# Nanobody variants against Listeria welshimeri lwe2240

The nanobody covered a largely helical surface of the UPF0342 protein lwe2240 from Listeria welshimeri serovar 6b, where phenylalanine, methionine and aliphatic side chains lay among glutamines and glutamates. All structures and binding outcomes here were computed, not measured.

Target sequence: MAVNIYDLAHDLDKGIRETPEFLSLQDAYREVNENADAKAKFERFRDVQVTIQEKQMTGQEIDDETVNVAQEVAQEVQENELIVKLMEKEQAMSTIINDLNRIIMTPLQDLYNVSND

Starting nanobody: QVQLQESGGGLVQPGSSLRLSCAASGFIFLFYTMHWVRQAPGKGPEWVSSIIVILGITNYATSVKGRFSISRDNPSKTLYLQMNSLRPEDSAVYYCAAEGYQFVGQDGDSLAYRGQGTQVTVSS

Numbering ran sequentially along each chain, without an antibody scheme. Each variant was made from and compared with the template, the best design up to that point, and its mutations were kept only where stated.

## 1. G26Y/I54Y

When it came to G26Y/I54Y, predicted binding got far worse. In CDR2, I54 had rested against target F45, A74, V77 and Q78, while G26 in CDR1 only grazed target Q56. The variant could not be placed reliably. Tyrosine may have been too bulky at position 54, but neither mutation was tested alone.

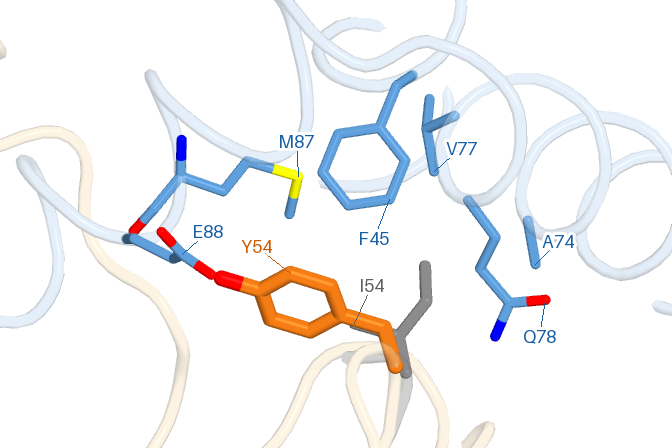
I54Y near target F45, A74, V77 and Q78, with the old side chain gray, the new one orange and target residues blue. Throughout, dashed lines are the polar contacts of just the one model drawn; the text follows the consensus of the predictions, so the two can differ.

## 2. Y101F/S110T/L111V

When Y101F/S110T/L111V was introduced into the template, modelled binding declined. These CDR3 positions kept their partners: target Q49 and M87 for F101, target Q53 for T110, and target M57 for V111. However, the pose shifted, and binder I54 traded target A74 for M87. The contacts singled out no cause.

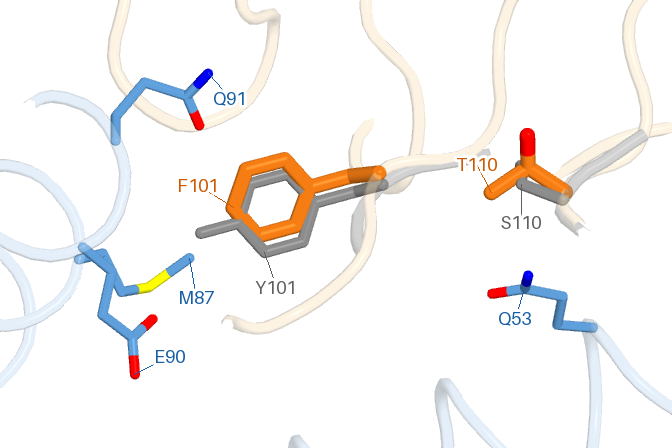
Y101F/S110T with target Q53, M87, E90 and Q91.

## 3. Y32H/V104S

With Y32H/V104S in the binder, binding was expected to weaken greatly. Y32 in CDR1 had hydrogen-bonded to target Q56, and V104 in CDR3 had leaned on target E90. No dependable pose emerged. The shorter histidine may have missed its partner, or serine may have offered too little nonpolar surface.

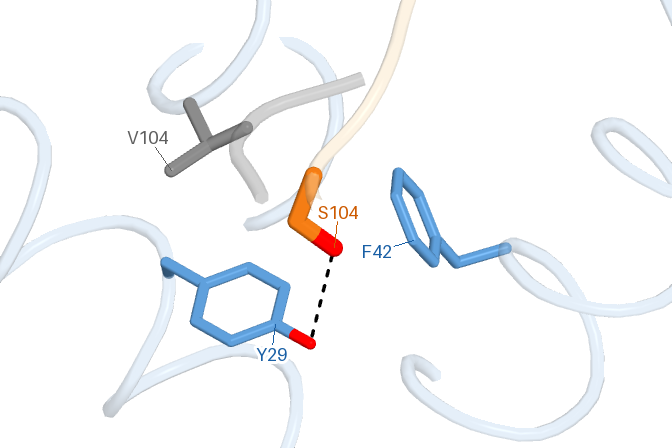
V104S with target Y29 and F42, the old binder overlaid on the new pose.

## 4. F31N/I54Q

The modelled complex bearing F31N/I54Q was likely far looser than the template's. Binder F31 had nestled among target F45, V48, Q49, I52 and A70, next to the patch under binder I54. The variant's placement was uncertain, plausibly because polar amides substituted poorly for hydrophobic side chains on this mostly nonpolar surface.

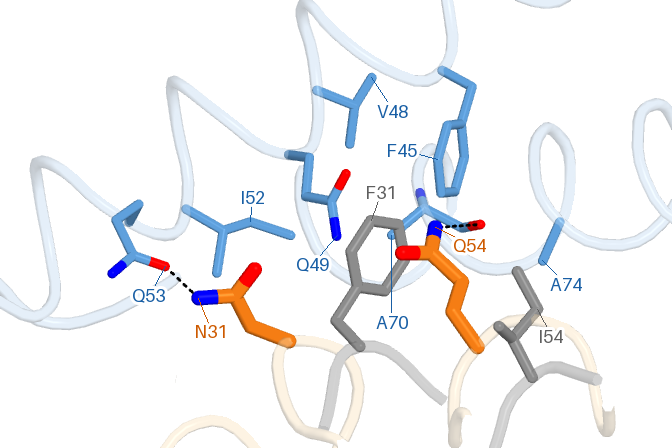
F31N/I54Q with target F45, V48, Q49, I52, A70 and A74.

## 5. L55I/F103V

As for L55I/F103V, predicted binding got better, and this variant became the template. In CDR2, I55 kept target M87 but let go of V84. In CDR3, V103 left target F42, F45, R46 and Q49 for E90, while binder V104 moved to target S94 and binder I28 gained target V67. This comparison alone could not apportion the gain.

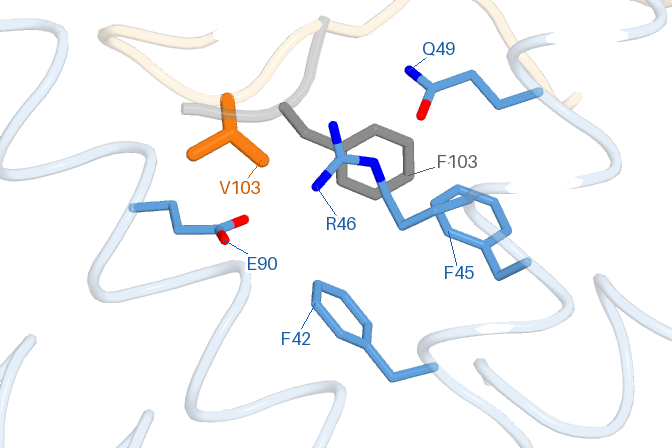
F103V with target F42, F45, R46, Q49 and E90.

## 6. I55L/I57R/D109P

When I55L/I57R/D109P entered the template, computed binding declined steeply, leaving no trustworthy pose. Binder I57 had lain against target E88, and binder D109 had skimmed target Q53 and M57. Leucine at 55 had been accommodated before, so suspicion fell on the long, charged arginine or on proline constraining CDR3.

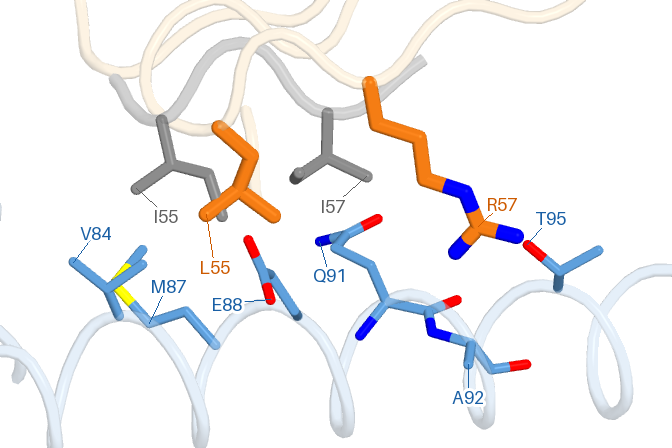
I55L/I57R with target V84, M87, E88 and Q91.

## 7. S110Y

With S110Y in the binder, binding was predicted to weaken. Serine had scarcely reached target Q53, whereas tyrosine hydrogen-bonded to it and met target M57. Elsewhere, binder I28 lost target V67 and A70, and binder V103 lost target E90. The local gain apparently came at the expense of the wider fit.

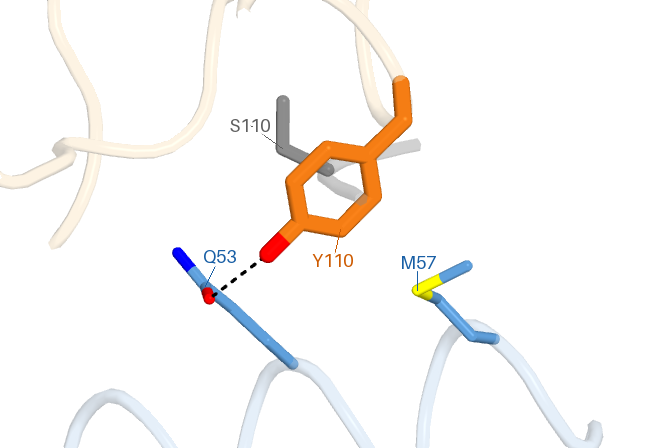
S110Y with target Q53 and M57.

## 8. Y101Q

The complex bearing Y101Q was predicted to be much looser than the template's. Y101 had contacted target F45 and M87, hydrogen-bonding to target E90 through its side chain and to Q49 and Q53 through backbone contacts. Glutamine gave no reliable pose, suggesting that polarity alone could not replace the phenolic ring.

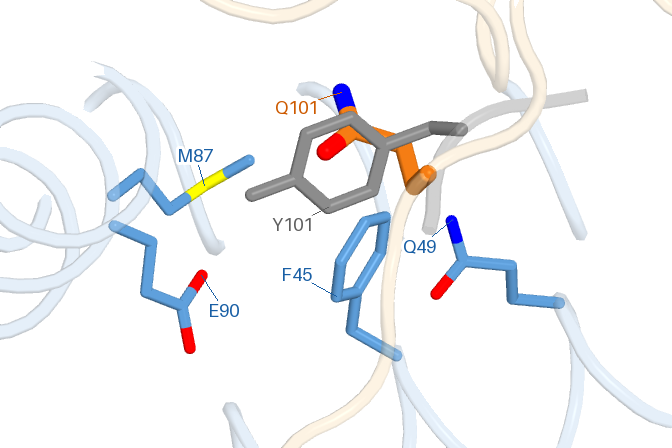
Y101Q with target F45, Q49, M87 and E90.

## 9. I28V/F31W/V103H

When it came to I28V/F31W/V103H, modelled binding got worse. The smaller V28 kept target I52 and I62 but lost V67 and A70. W31 added target V73, and H103 reached target F42, F45 and R46 and hydrogen-bonded to E90. Binder I54 lost target V77. The lost aliphatic packing may have outweighed what the rings added.

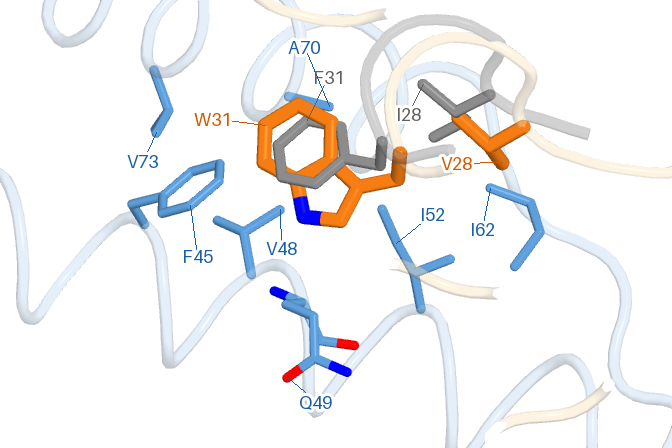
I28V/F31W with target F45, I52, I62, A70 and V73.

## 10. V103F

When V103F was introduced into the template, predicted binding held about steady. The restored ring reached target F42, F45 and R46 while retaining E90. That broader contact brought no clear advantage, which suggested that valine at 103 had not by itself driven the gain in variant 5.

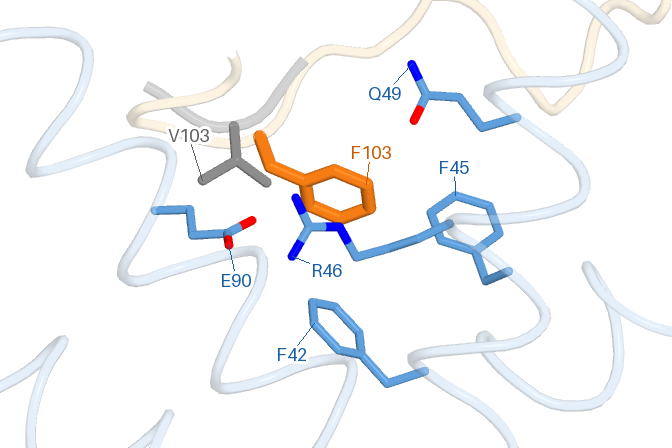
V103F with target F42, F45, R46, Q49 and E90.

## 11. L111H

With L111H in the binder, binding was expected to stay about the same. Leucine had touched target Q56 and M57, and histidine retained only M57. This late CDR3 position seemed to tolerate a more polar side chain.

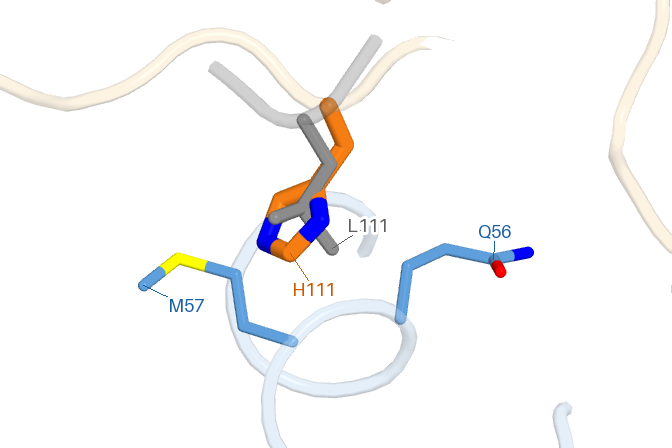
L111H with target Q56 and M57.

## 12. Y101F

The modelled complex bearing Y101F was likely far looser than the template's. Removing the hydroxyl eliminated the hydrogen bond to target E90, and the ring left target F45 and M87 for R46, Q49 and V50. In the shifted pose, binder I28 lost target I62 and A70. The hydroxyl probably helped hold the binder in register.

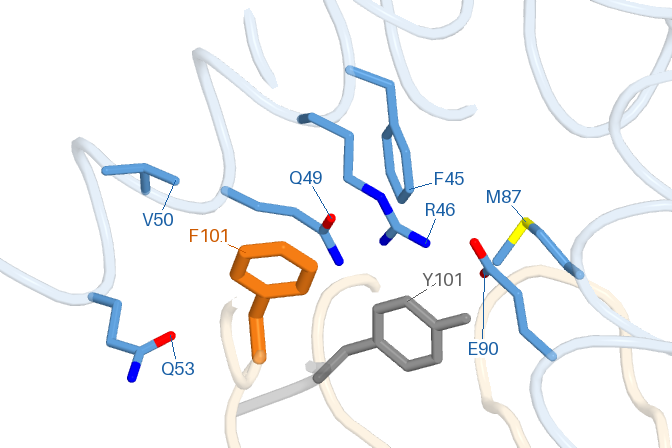
Y101F with target F45, R46, Q49, V50, M87 and E90.

## 13. I55L/V103F/V104I

As for I55L/V103F/V104I, predicted binding got slightly better, making this the template. L55 spanned target Q78, V84 and M87, and F103 covered target F42, F45, R46 and Q49. Position 104 exchanged target S94 and I97 for E90 and M93. Only V104I now differed from the start, so the cumulative gain belonged to it, perhaps through added nonpolar reach.

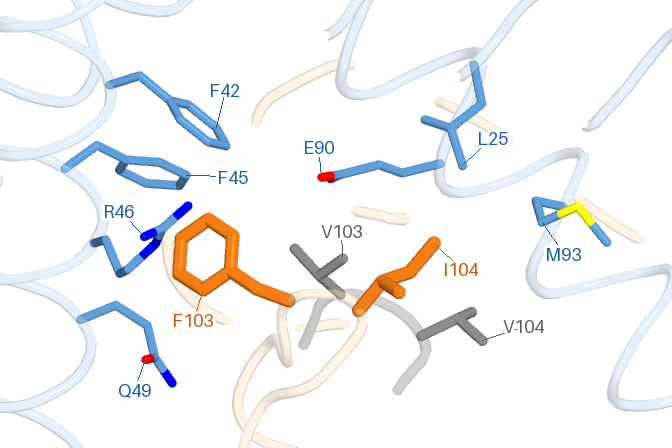
V103F/V104I with target F42, F45, R46, E90 and M93.

## 14. L55M/F103T

When L55M/F103T entered the template, computed binding declined. M55 retained only target M87, while T103 touched target F42 and E90 but gave up F45, R46 and Q49. Thinner packing in both loops was a plausible cause, despite a new salt bridge from binder K43 to target D117.

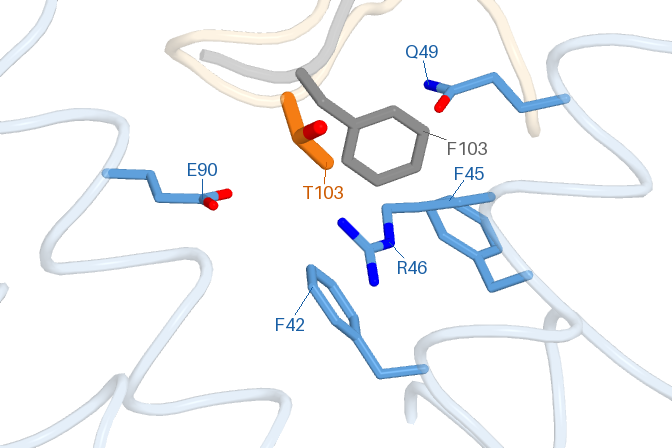
F103T with target F42, F45, R46, Q49 and E90.

## 15. Y101H

With Y101H in the binder, binding was predicted to weaken sharply. In this template, Y101 had sat against target F45 and M87, with a backbone hydrogen bond to Q49. Histidine yielded no credible placement. Taken with glutamine and phenylalanine, this suggested a need for both tyrosine's large ring and its polar tip.

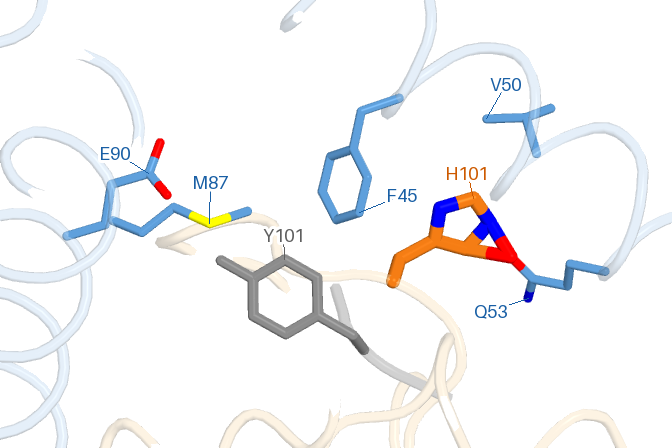
Y101H with target F45, V50, Q53, M87 and E90.

## 16. L30D/I104L/D109P

The modelled complex bearing L30D/I104L/D109P was likely looser than the template's. L104 kept target E90 and M93 and added S94, while D30 and P109 remained marginal, near target A74 and Q53 respectively. Binder Q106 lost its hydrogen bond to target Q53, and binder E46 approached the like-charged target D117. Either change could have contributed.

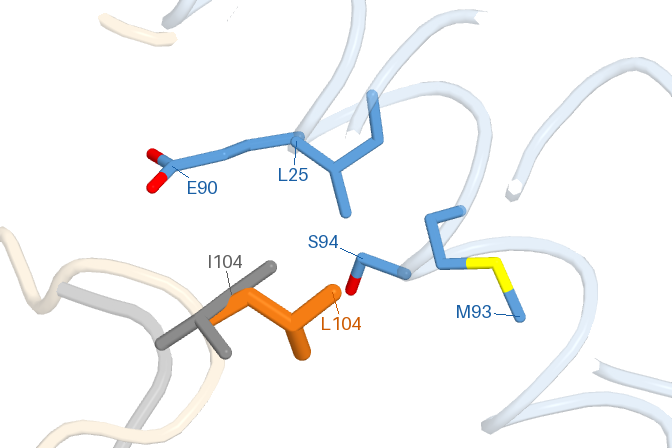
I104L with target L25, E90, M93 and S94.

## 17. I52V

When it came to binder I52V, predicted binding got better, and the mutation was carried forward. This CDR2 position rested on target Q91 both before and after, so the contacts did not explain the gain. Trimming a methyl group may have eased a close fit.

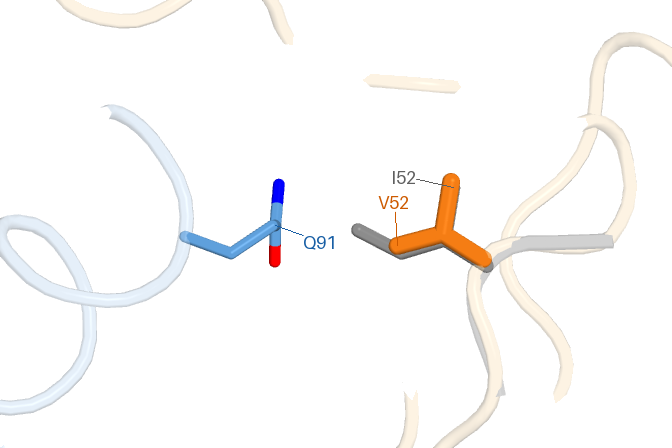
Binder I52V with target Q91.

## 18. G100L/F103Y

When G100L/F103Y was introduced into the template, modelled binding held roughly steady. G100 had only brushed target Q49, whereas leucine engaged target Q49, I52 and Q53. Y103 kept target R46 but lost F42, F45 and Q49. The gain and loss within CDR3 may have cancelled.

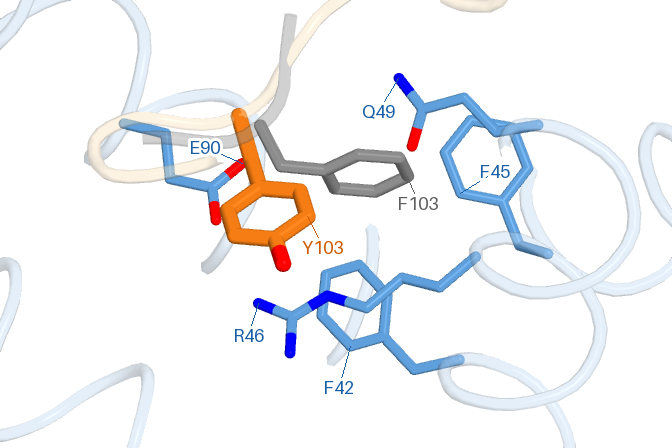
F103Y with target F42, F45, R46, Q49 and E90.

## The resulting design

Variant 17 was the best overall. It differed from the starting nanobody by I52V/V104I and was predicted to bind far better, with a confidently modelled interface.

Final sequence: QVQLQESGGGLVQPGSSLRLSCAASGFIFLFYTMHWVRQAPGKGPEWVSSIVVILGITNYATSVKGRFSISRDNPSKTLYLQMNSLRPEDSAVYYCAAEGYQFIGQDGDSLAYRGQGTQVTVSS

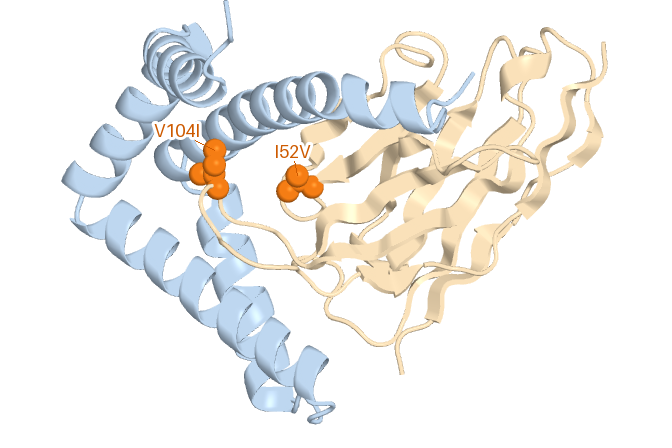
The whole final complex, with the target pale blue, the binder pale orange and side chains differing from the start as orange spheres.

## What the predictions favored

The predictions favored hydrophobic side chains across the target's helices. In CDR1, I28 covered target I52, I62, V67 and A70, and the aromatic F31 lay around target F45 and V48. In CDR2, branched aliphatic residues suited the surface: I54 against target A74 and V77, leucine or isoleucine at 55 against target M87, I57 against target E88, and the compact V52 against target Q91.

In CDR3, the clearest preference was tyrosine at 101, with its ring on target F45 and M87 and its hydroxyl able to reach E90. Isoleucine was favored over valine at 104, beside target M93. Binder position 103 accepted phenylalanine or valine, and 111 accepted leucine or histidine.

The predictions argued against replacing binder Y101 or putting tyrosine at 110. Less certainly, because these mutations came in combinations, they also disfavored polar residues at binder positions 31, 54 and 104, a bulky ring at 54, arginine at 57 and proline at 109.